# Antibody Fv variants against a DUF427 domain-containing protein

The starting design is an antibody Fv that sits on its target, a DUF427 domain-containing protein, almost entirely through VH.

Target: MKATWNGQIIARSSDTVVVEGNHYFPLESVRQEFLRPSDTHTVCPWKGTASYSTLEVGGERNPDAAWFYPEPKDAARQIRGRVAFWKGVQVQED

Starting design: VH: EVQLVESGGGLVQPGRSLRLSCTASGFTGNIHIIDWVRQAPGKGLEWVAEILTSVIYTHTEYAESVKGRFTISRDDSKSIVYLQMNSLRTEDTALYYCTRTSVEWDDEDYYKSMDVWGKGTTVTVSS VL: DIQMTQSPSSVSASVGDRVTITCRASQSVRKHLNWYQQKPGKAPKLLIYKASNLHSGVPSRFSGSGSGTDFTLTISSLQPEDFASYFCQQTGGYPYTFGGGTKVEME

This is the structural model for those sequences.
Amino acid sequence: MKATWNGQIIARSSDTVVVEGNHYFPLESVRQEFLRPSDTHTVCPWKGTASYSTLEVGGERNPDAAWFYPEPKDAARQIRGRVAFWKGVQVQED
Amino acid sequence: EVQLVESGGGLVQPGRSLRLSCTASGFTGNIHIIDWVRQAPGKGLEWVAEILTSVIYTHTEYAESVKGRFTISRDDSKSIVYLQMNSLRTEDTALYYCTRTSVEWDDEDYYKSMDVWGKGTTVTVSS
Amino acid sequence: DIQMTQSPSSVSASVGDRVTITCRASQSVRKHLNWYQQKPGKAPKLLIYKASNLHSGVPSRFSGSGSGTDFTLTISSLQPEDFASYFCQQTGGYPYTFGGGTKVEME
């Protein structure tokens, strides 16, 4: 699987976990130079509290385009240490 | 140049605690991964724990044999990684190494390897 | 967990010999396989990562091959400094696991 935005590969891994149709990439598979902190949080009843990151690629920003669960609830423990993407980030098989 | 120095090993009785330190210097880049690997006398290598510090959060992983008893942590201001070892057992007796794990990407995947090792610190758990 | 079965457990060899060490994973690790060298009383040293890539400063007499479940480390012409133990390691998933090791010793 690979995640692409603004002409760059953001993450690539053969080890993604699929939950609700979203691919969760290992944190270390994500190009860290493109990640920016965000204060945005949302709550999922069964996954827990999601945190967000902004992508910045080539001077362009995509606010909150990455999300992750640092401390997921037990039912979603398989996504711990992983990152998912939305908001125009293309996630596709190689 | 990345350098790693372990300390805090010693002789302790079963059920007691020790805290190992790994002092890391020379790290560059946006992701810092340190692992603990142990080697019992005359035995092979066993992975123990990992701490991965990224720009957005810190992630930890543990071998099942130490989960709930060992805690890996990092003091970012001092470049020190700790392994807090509680409820020690005789089977925890080993030489403990800290390692730097590097990540390399290619067109297919990302790849991890332990490319820097400390000299290790000895933990002996004996009655 | 992914078990790594390494063979042989020991090899007696002479300087100049070709030495082959194998490592088998209990399930596919693709190319997530590393090789380490460990001399007595010393920490392990990375030799090969990504199944076949030589780490910086490693002599070209070392080579790695394989993908999936079956992997090989080859020393094309053994040198005196190559008498050591060798370990494979998978990093395709937690927990990372090592092979049991191969001791290469002087005949």

All structures and binding outcomes are computed predictions, untested by experiment. Numbering is sequential along each chain and follows no antibody scheme. Binder residues are marked VH or VL; unmarked residues belong to the target.

CDR-H2 covers a nonpolar patch formed by Leu27, Leu35, Phe68 and Pro70, and extends to the loop bearing Arg80 and Gly81. CDR-H3 spans Arg12 to Ser14 and the helical residues Glu28 and Ser29, while CDR-H1 meets Glu28 and Gln32. Each design is compared with its parent sequence, the best design up to that point.

## VH isoleucine 31 to valine and VH aspartate 109 to phenylalanine

VH Ile31 rests against Glu28 and Gln32, while VH Asp109 touches Ser13 and hydrogen-bonds to the side chain and backbone of Ser14. Once both substitutions are introduced, the predicted interaction weakens sharply. VH Val31 makes no stable contact, and VH Phe109 lies against Ser14 without hydrogen bonds. Either loss could be responsible.

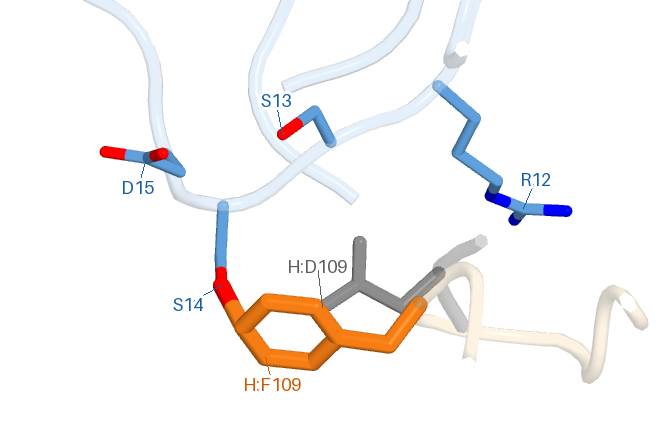
VH aspartate 109 to phenylalanine near Arg12, Ser13, Ser14 and Asp15, with the old side chain gray, the new one orange and target residues blue. Each close-up shows one of several predicted models, with close polar atoms joined by dashes; the description keeps to bonds found in a majority of the models.

## VH valine 103 to histidine and VH tryptophan 105 to arginine

VH Val103 grazes Glu28, and VH Trp105 lies against Ser29. This variant is predicted to be a much weaker binder than the parent sequence. VH His103 finds no steady partner, and VH Arg105 hydrogen-bonds to the backbone of Glu28 and Ser29. These bonds may be a poor exchange for aromatic packing, although the substitutions' effects cannot be separated.

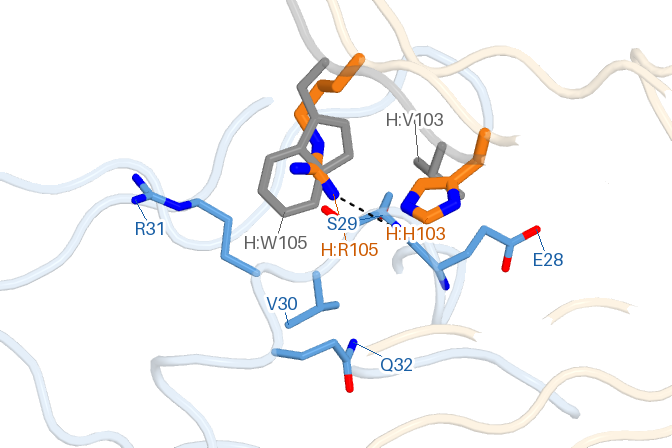
VH valine 103 to histidine and VH tryptophan 105 to arginine beside Glu28 through Gln32.

## VL arginine 30 to threonine

VL Arg30 contacts Ser14. With threonine there, modelled binding is flat, and the parent sequence is retained. VL Thr30 has no lasting contact, while VH Trp105 picks up Ile9. The arginine's contact appears dispensable.

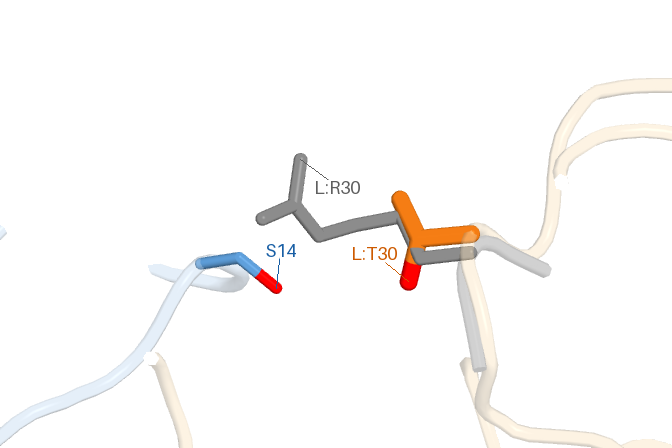
VL arginine 30 to threonine near Ser14.

## VH serine 54 to leucine

VH Ser54 sits against Leu27. Following the substitution, predicted affinity decreases. VH Leu54 reaches both Leu27 and Gln32, but VH Ile56 loses Leu27 and VH Tyr57 loses its hydrogen bond to the Arg82 backbone. The larger side chain probably displaces its neighbours in the loop.

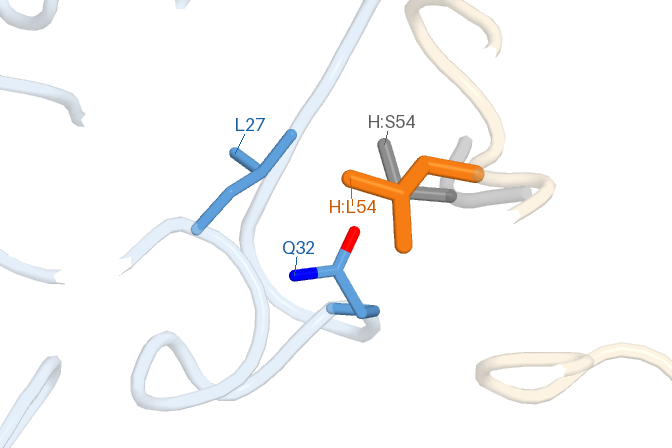
VH serine 54 to leucine with Leu27 and Gln32.

## VH tyrosine 57 to methionine

VH Tyr57 contacts Leu27, Phe68, Pro70 and Gly81 and hydrogen-bonds to the backbone of Gly81 and Arg82. With methionine, the design is expected to rank above the parent sequence as a binder, and it becomes the new parent. VH Met57 gives up those bonds but keeps the packing and extends it to Arg82. A flexible, nonpolar chain may fit this largely hydrophobic site better than a rigid ring. Elsewhere, Gln32 switches its hydrogen bond from VH Val55 to VH Ser54, and VH Glu61 loses its salt bridge with Arg80.

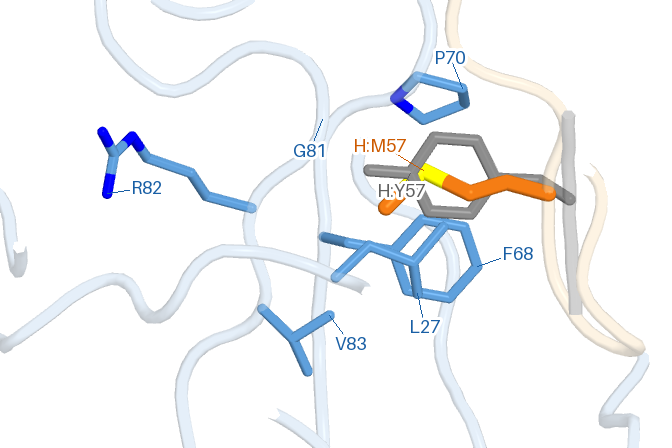
VH tyrosine 57 to methionine among Leu27, Phe68, Pro70, Gly81 and Arg82.

## VH aspartate 109 to glutamine

VH Asp109 hydrogen-bonds to both the backbone and side chain of Ser14. The computed change in binding for glutamine is a decrease. VH Gln109 keeps only the side-chain bond, and VH Tyr110 loses Ser13. Phenylalanine also forfeits the backbone bond, suggesting that a short carboxylate suits this target loop.

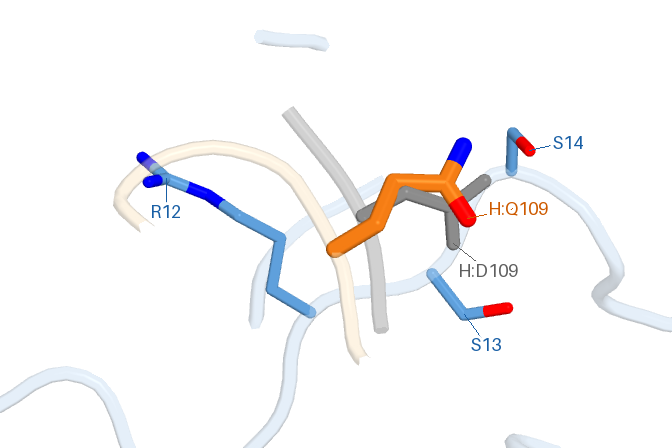
VH aspartate 109 to glutamine beside Arg12, Ser13 and Ser14.

## VH lysine 112 to histidine

VH Lys112, in CDR-H3, forms a salt bridge with Glu28. Once histidine is introduced, the modelled interaction weakens. VH His112 still touches Glu28 and hydrogen-bonds to it, but a mostly neutral ring probably cannot replace the charge pairing. The bond from VH Ser54 to Gln32 also disappears.

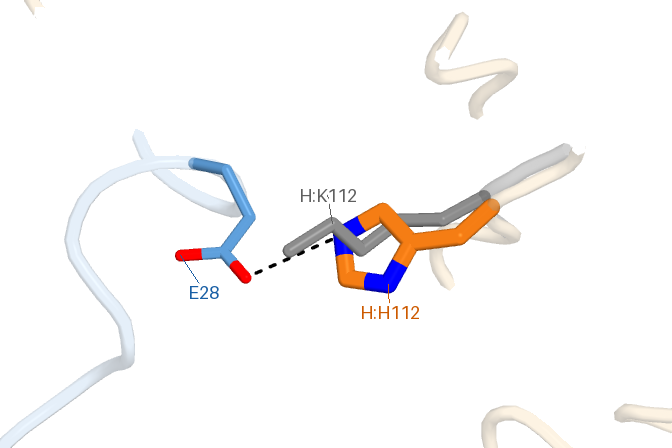
VH lysine 112 to histidine next to Glu28.

## VH methionine 57 to arginine

VH Met57 nestles among Leu27, Phe68, Pro70, Gly81 and Arg82. The arginine variant is predicted to bind far more weakly than the parent sequence. VH Arg57 retains only Leu27, and VH His59 loses its hydrogen bond to Arg80. Positive charge is likely unwelcome in a nonpolar site bordered by target arginines.

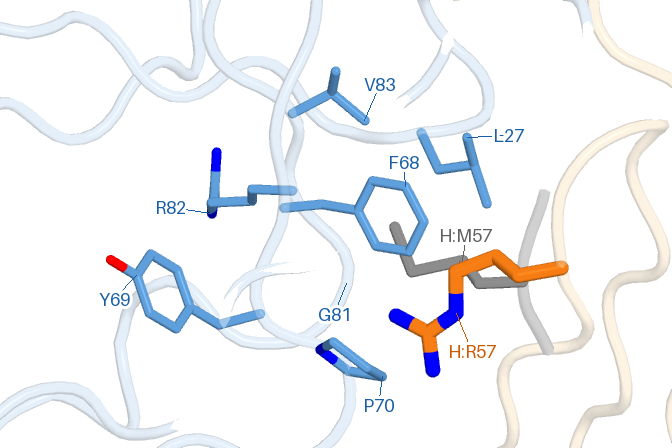
VH methionine 57 to arginine with Leu27, Phe68, Pro70, Gly81 and Arg82.

## VH valine 55 to alanine

VH Val55 leans on Leu35. With alanine, the design is expected to rank alongside the parent sequence, which stays in place. VH Ala55 only brushes Pro37, while VH Ile31 gains Leu27. The valine's packing seems to be minor or readily offset.

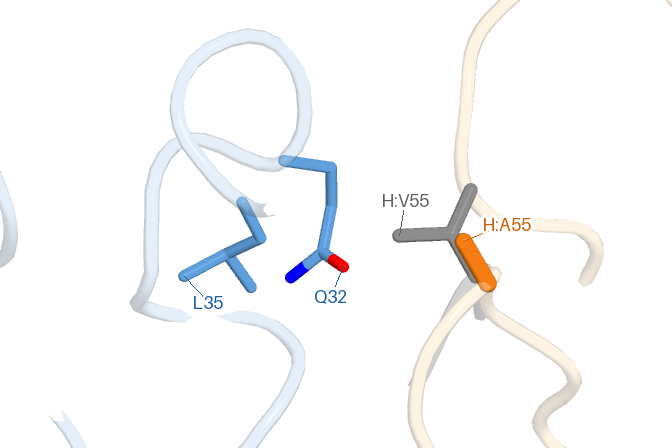
VH valine 55 to alanine near Gln32 and Leu35.

## VH leucine 52 to tyrosine

In the parent sequence, VH Leu52 contacts Glu28. Following substitution with tyrosine, predicted affinity falls. VH Tyr52 touches Leu27 and Glu28 and hydrogen-bonds to Gln32, but VH Asn30 and VH Ile31 lose their hold on that part of the target. The ring may gain its contacts by crowding out CDR-H1.

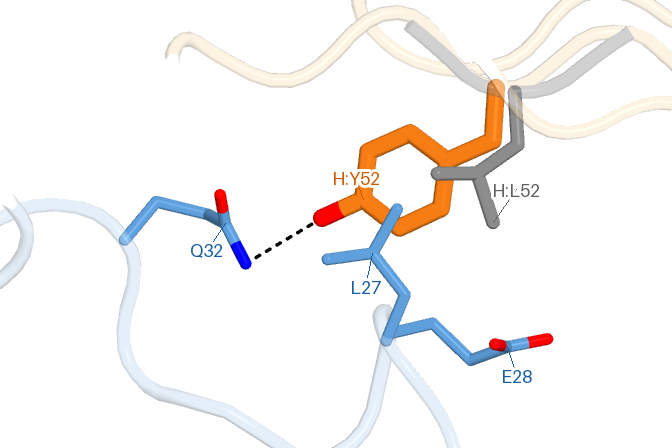
VH leucine 52 to tyrosine beside Leu27, Glu28 and Gln32.

## VH isoleucine 31 to tyrosine and VH valine 103 to lysine

VH Ile31 meets Glu28 and Gln32, whereas VH Val103 scarcely reaches Glu28. With both substitutions, the design is expected to rank below the parent sequence. VH Lys103 lies against Glu28 and bonds to its backbone, but VH Tyr31 has no stable contact, VH Asn30 loses Gln32, and VH His59 loses its bond to Arg80. Disengaging CDR-H1 may outweigh the gains, though neither substitution is tested alone.

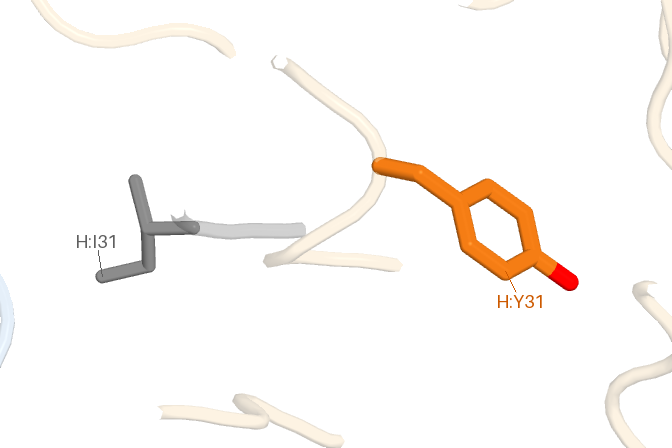
VH isoleucine 31 to tyrosine, with the parent overlaid on the new pose and no target residue near enough to draw.

## VH tryptophan 105 to phenylalanine

In the current parent sequence, VH Trp105 hydrogen-bonds to the Ser29 backbone. The computed change in binding is an increase, and the substitution is carried forward. VH Phe105 rests against Ser29, while VH Ile31 gains Leu27 and VH Asp109 regains Ser13. The smaller ring may let the surrounding loops settle closer. As the arginine design also suggests, a backbone bond here seems to offer little.

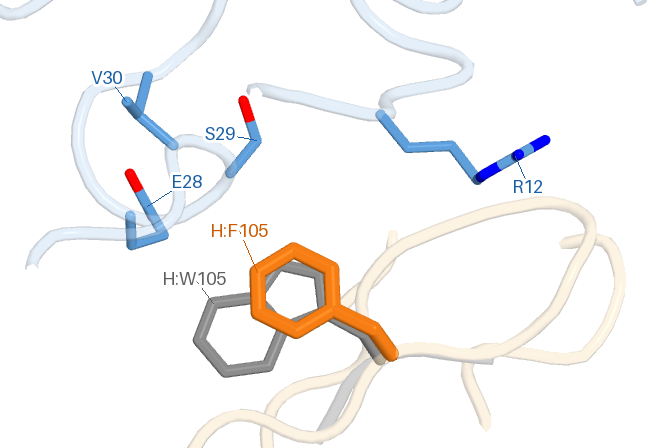
VH tryptophan 105 to phenylalanine near Arg12, Glu28, Ser29 and Val30.

## VH leucine 52 to isoleucine and VL histidine 32 to lysine

VH Leu52 lies against Glu28, and VL His32 skims Ser14. Once both substitutions are introduced, the predicted interaction strengthens, and both enter the parent sequence. VH Ile52 contacts Leu27 instead of Glu28, VL Lys32 remains marginal at Ser14, and VH Met57 renews its contact with Pro70. The contacts just gained by VH Ile31 and VH Asp109 lapse. Pairing isoleucine with a nonpolar partner is a plausible benefit, but the gain cannot be assigned to either substitution.

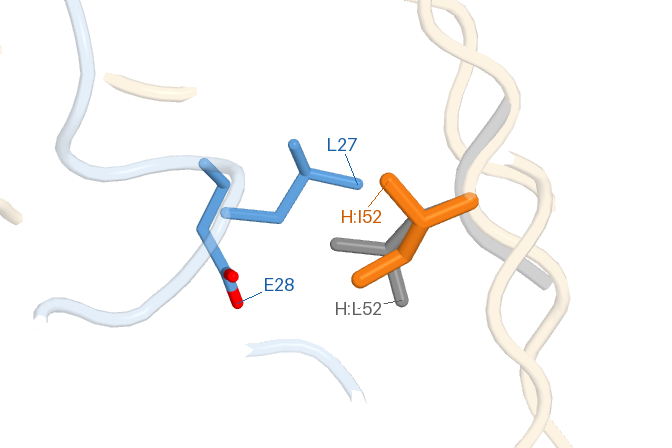
VH leucine 52 to isoleucine with Leu27 and Glu28.

## VH aspartate 107 to serine

VH Asp107 hydrogen-bonds to Arg12 through its own backbone. The serine variant is predicted to be about as effective a binder as the parent sequence and is not adopted. VH Ser107 only grazes Arg12 and Asp94, so the lost bond probably contributes little.

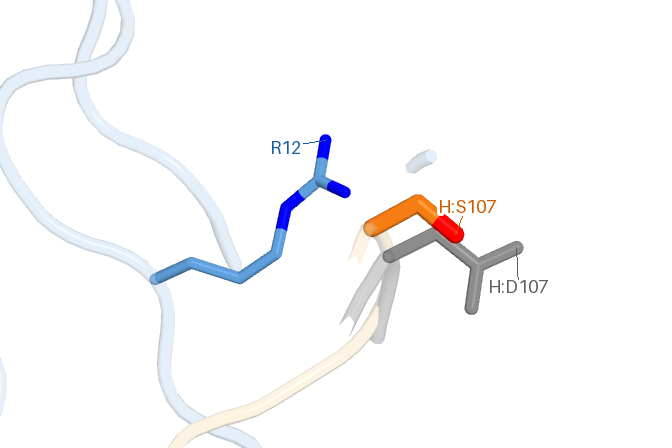
VH aspartate 107 to serine beside Arg12.

## VH glutamate 108 to aspartate

VH Glu108 makes only glancing contact with Arg12, Ser13, Ser14 and Asp94. With aspartate, modelled binding is level, and the parent sequence stands. VH Asp108 sits near the like-charged Asp94, while VH Phe105 gains Arg12, VH Asp109 gains Ser13 and VH Val55 loses Pro37. These changes may cancel out.

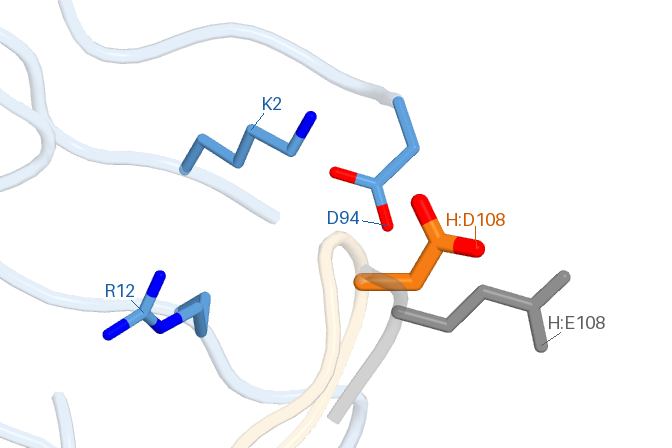
VH glutamate 108 to aspartate near Lys2, Arg12 and Asp94.

## The best design and what the target favors

The best design combines VH leucine 52 to isoleucine, VH tyrosine 57 to methionine, VH tryptophan 105 to phenylalanine and VL histidine 32 to lysine. It is predicted to bind far better than the starting design, with a confidently modelled interface.

Final design: VH: EVQLVESGGGLVQPGRSLRLSCTASGFTGNIHIIDWVRQAPGKGLEWVAEIITSVIMTHTEYAESVKGRFTISRDDSKSIVYLQMNSLRTEDTALYYCTRTSVEFDDEDYYKSMDVWGKGTTVTVSS VL: DIQMTQSPSSVSASVGDRVTITCRASQSVRKKLNWYQQKPGKAPKLLIYKASNLHSGVPSRFSGSGSGTDFTLTISSLQPEDFASYFCQQTGGYPYTFGGGTKVEME

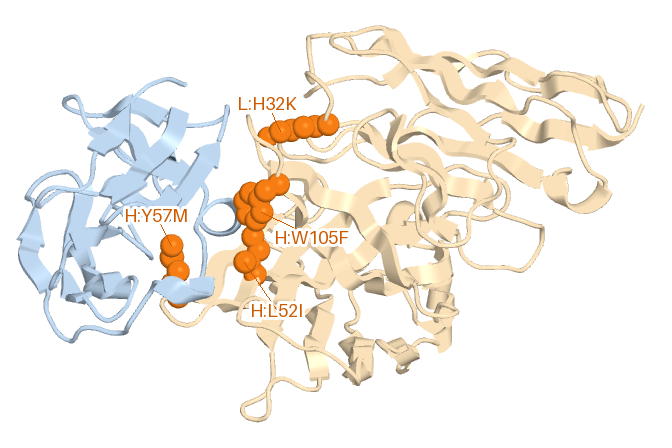
The final complex, with the target pale blue, the binder pale orange and side chains that differ from the start as orange spheres.

The predictions favor nonpolar side chains of moderate size over the patch around Leu27 and Phe68: methionine at VH 57, alongside the unvaried VH Ile56. Isoleucine at VH 52 also fits, though its support comes only in combination with VL Lys32. In CDR-H3, they favor a compact aromatic ring at VH 105 against Ser29, aspartate at VH 109 to hydrogen-bond with Ser14, and lysine at VH 112 to pair with Glu28. Keeping VH Ile31 against Glu28 and Gln32 looks prudent, on the evidence of paired substitutions only.

VH 55, VH 107, VH 108 and VL 30 tolerate the smaller residues tried. The predictions disfavor arginine at VH 57, added bulk at VH 52 or VH 54, and loss of the charged side chains at VH 109 and VH 112. Against this target, a larger residue that adds contacts of its own can cost its neighbours theirs.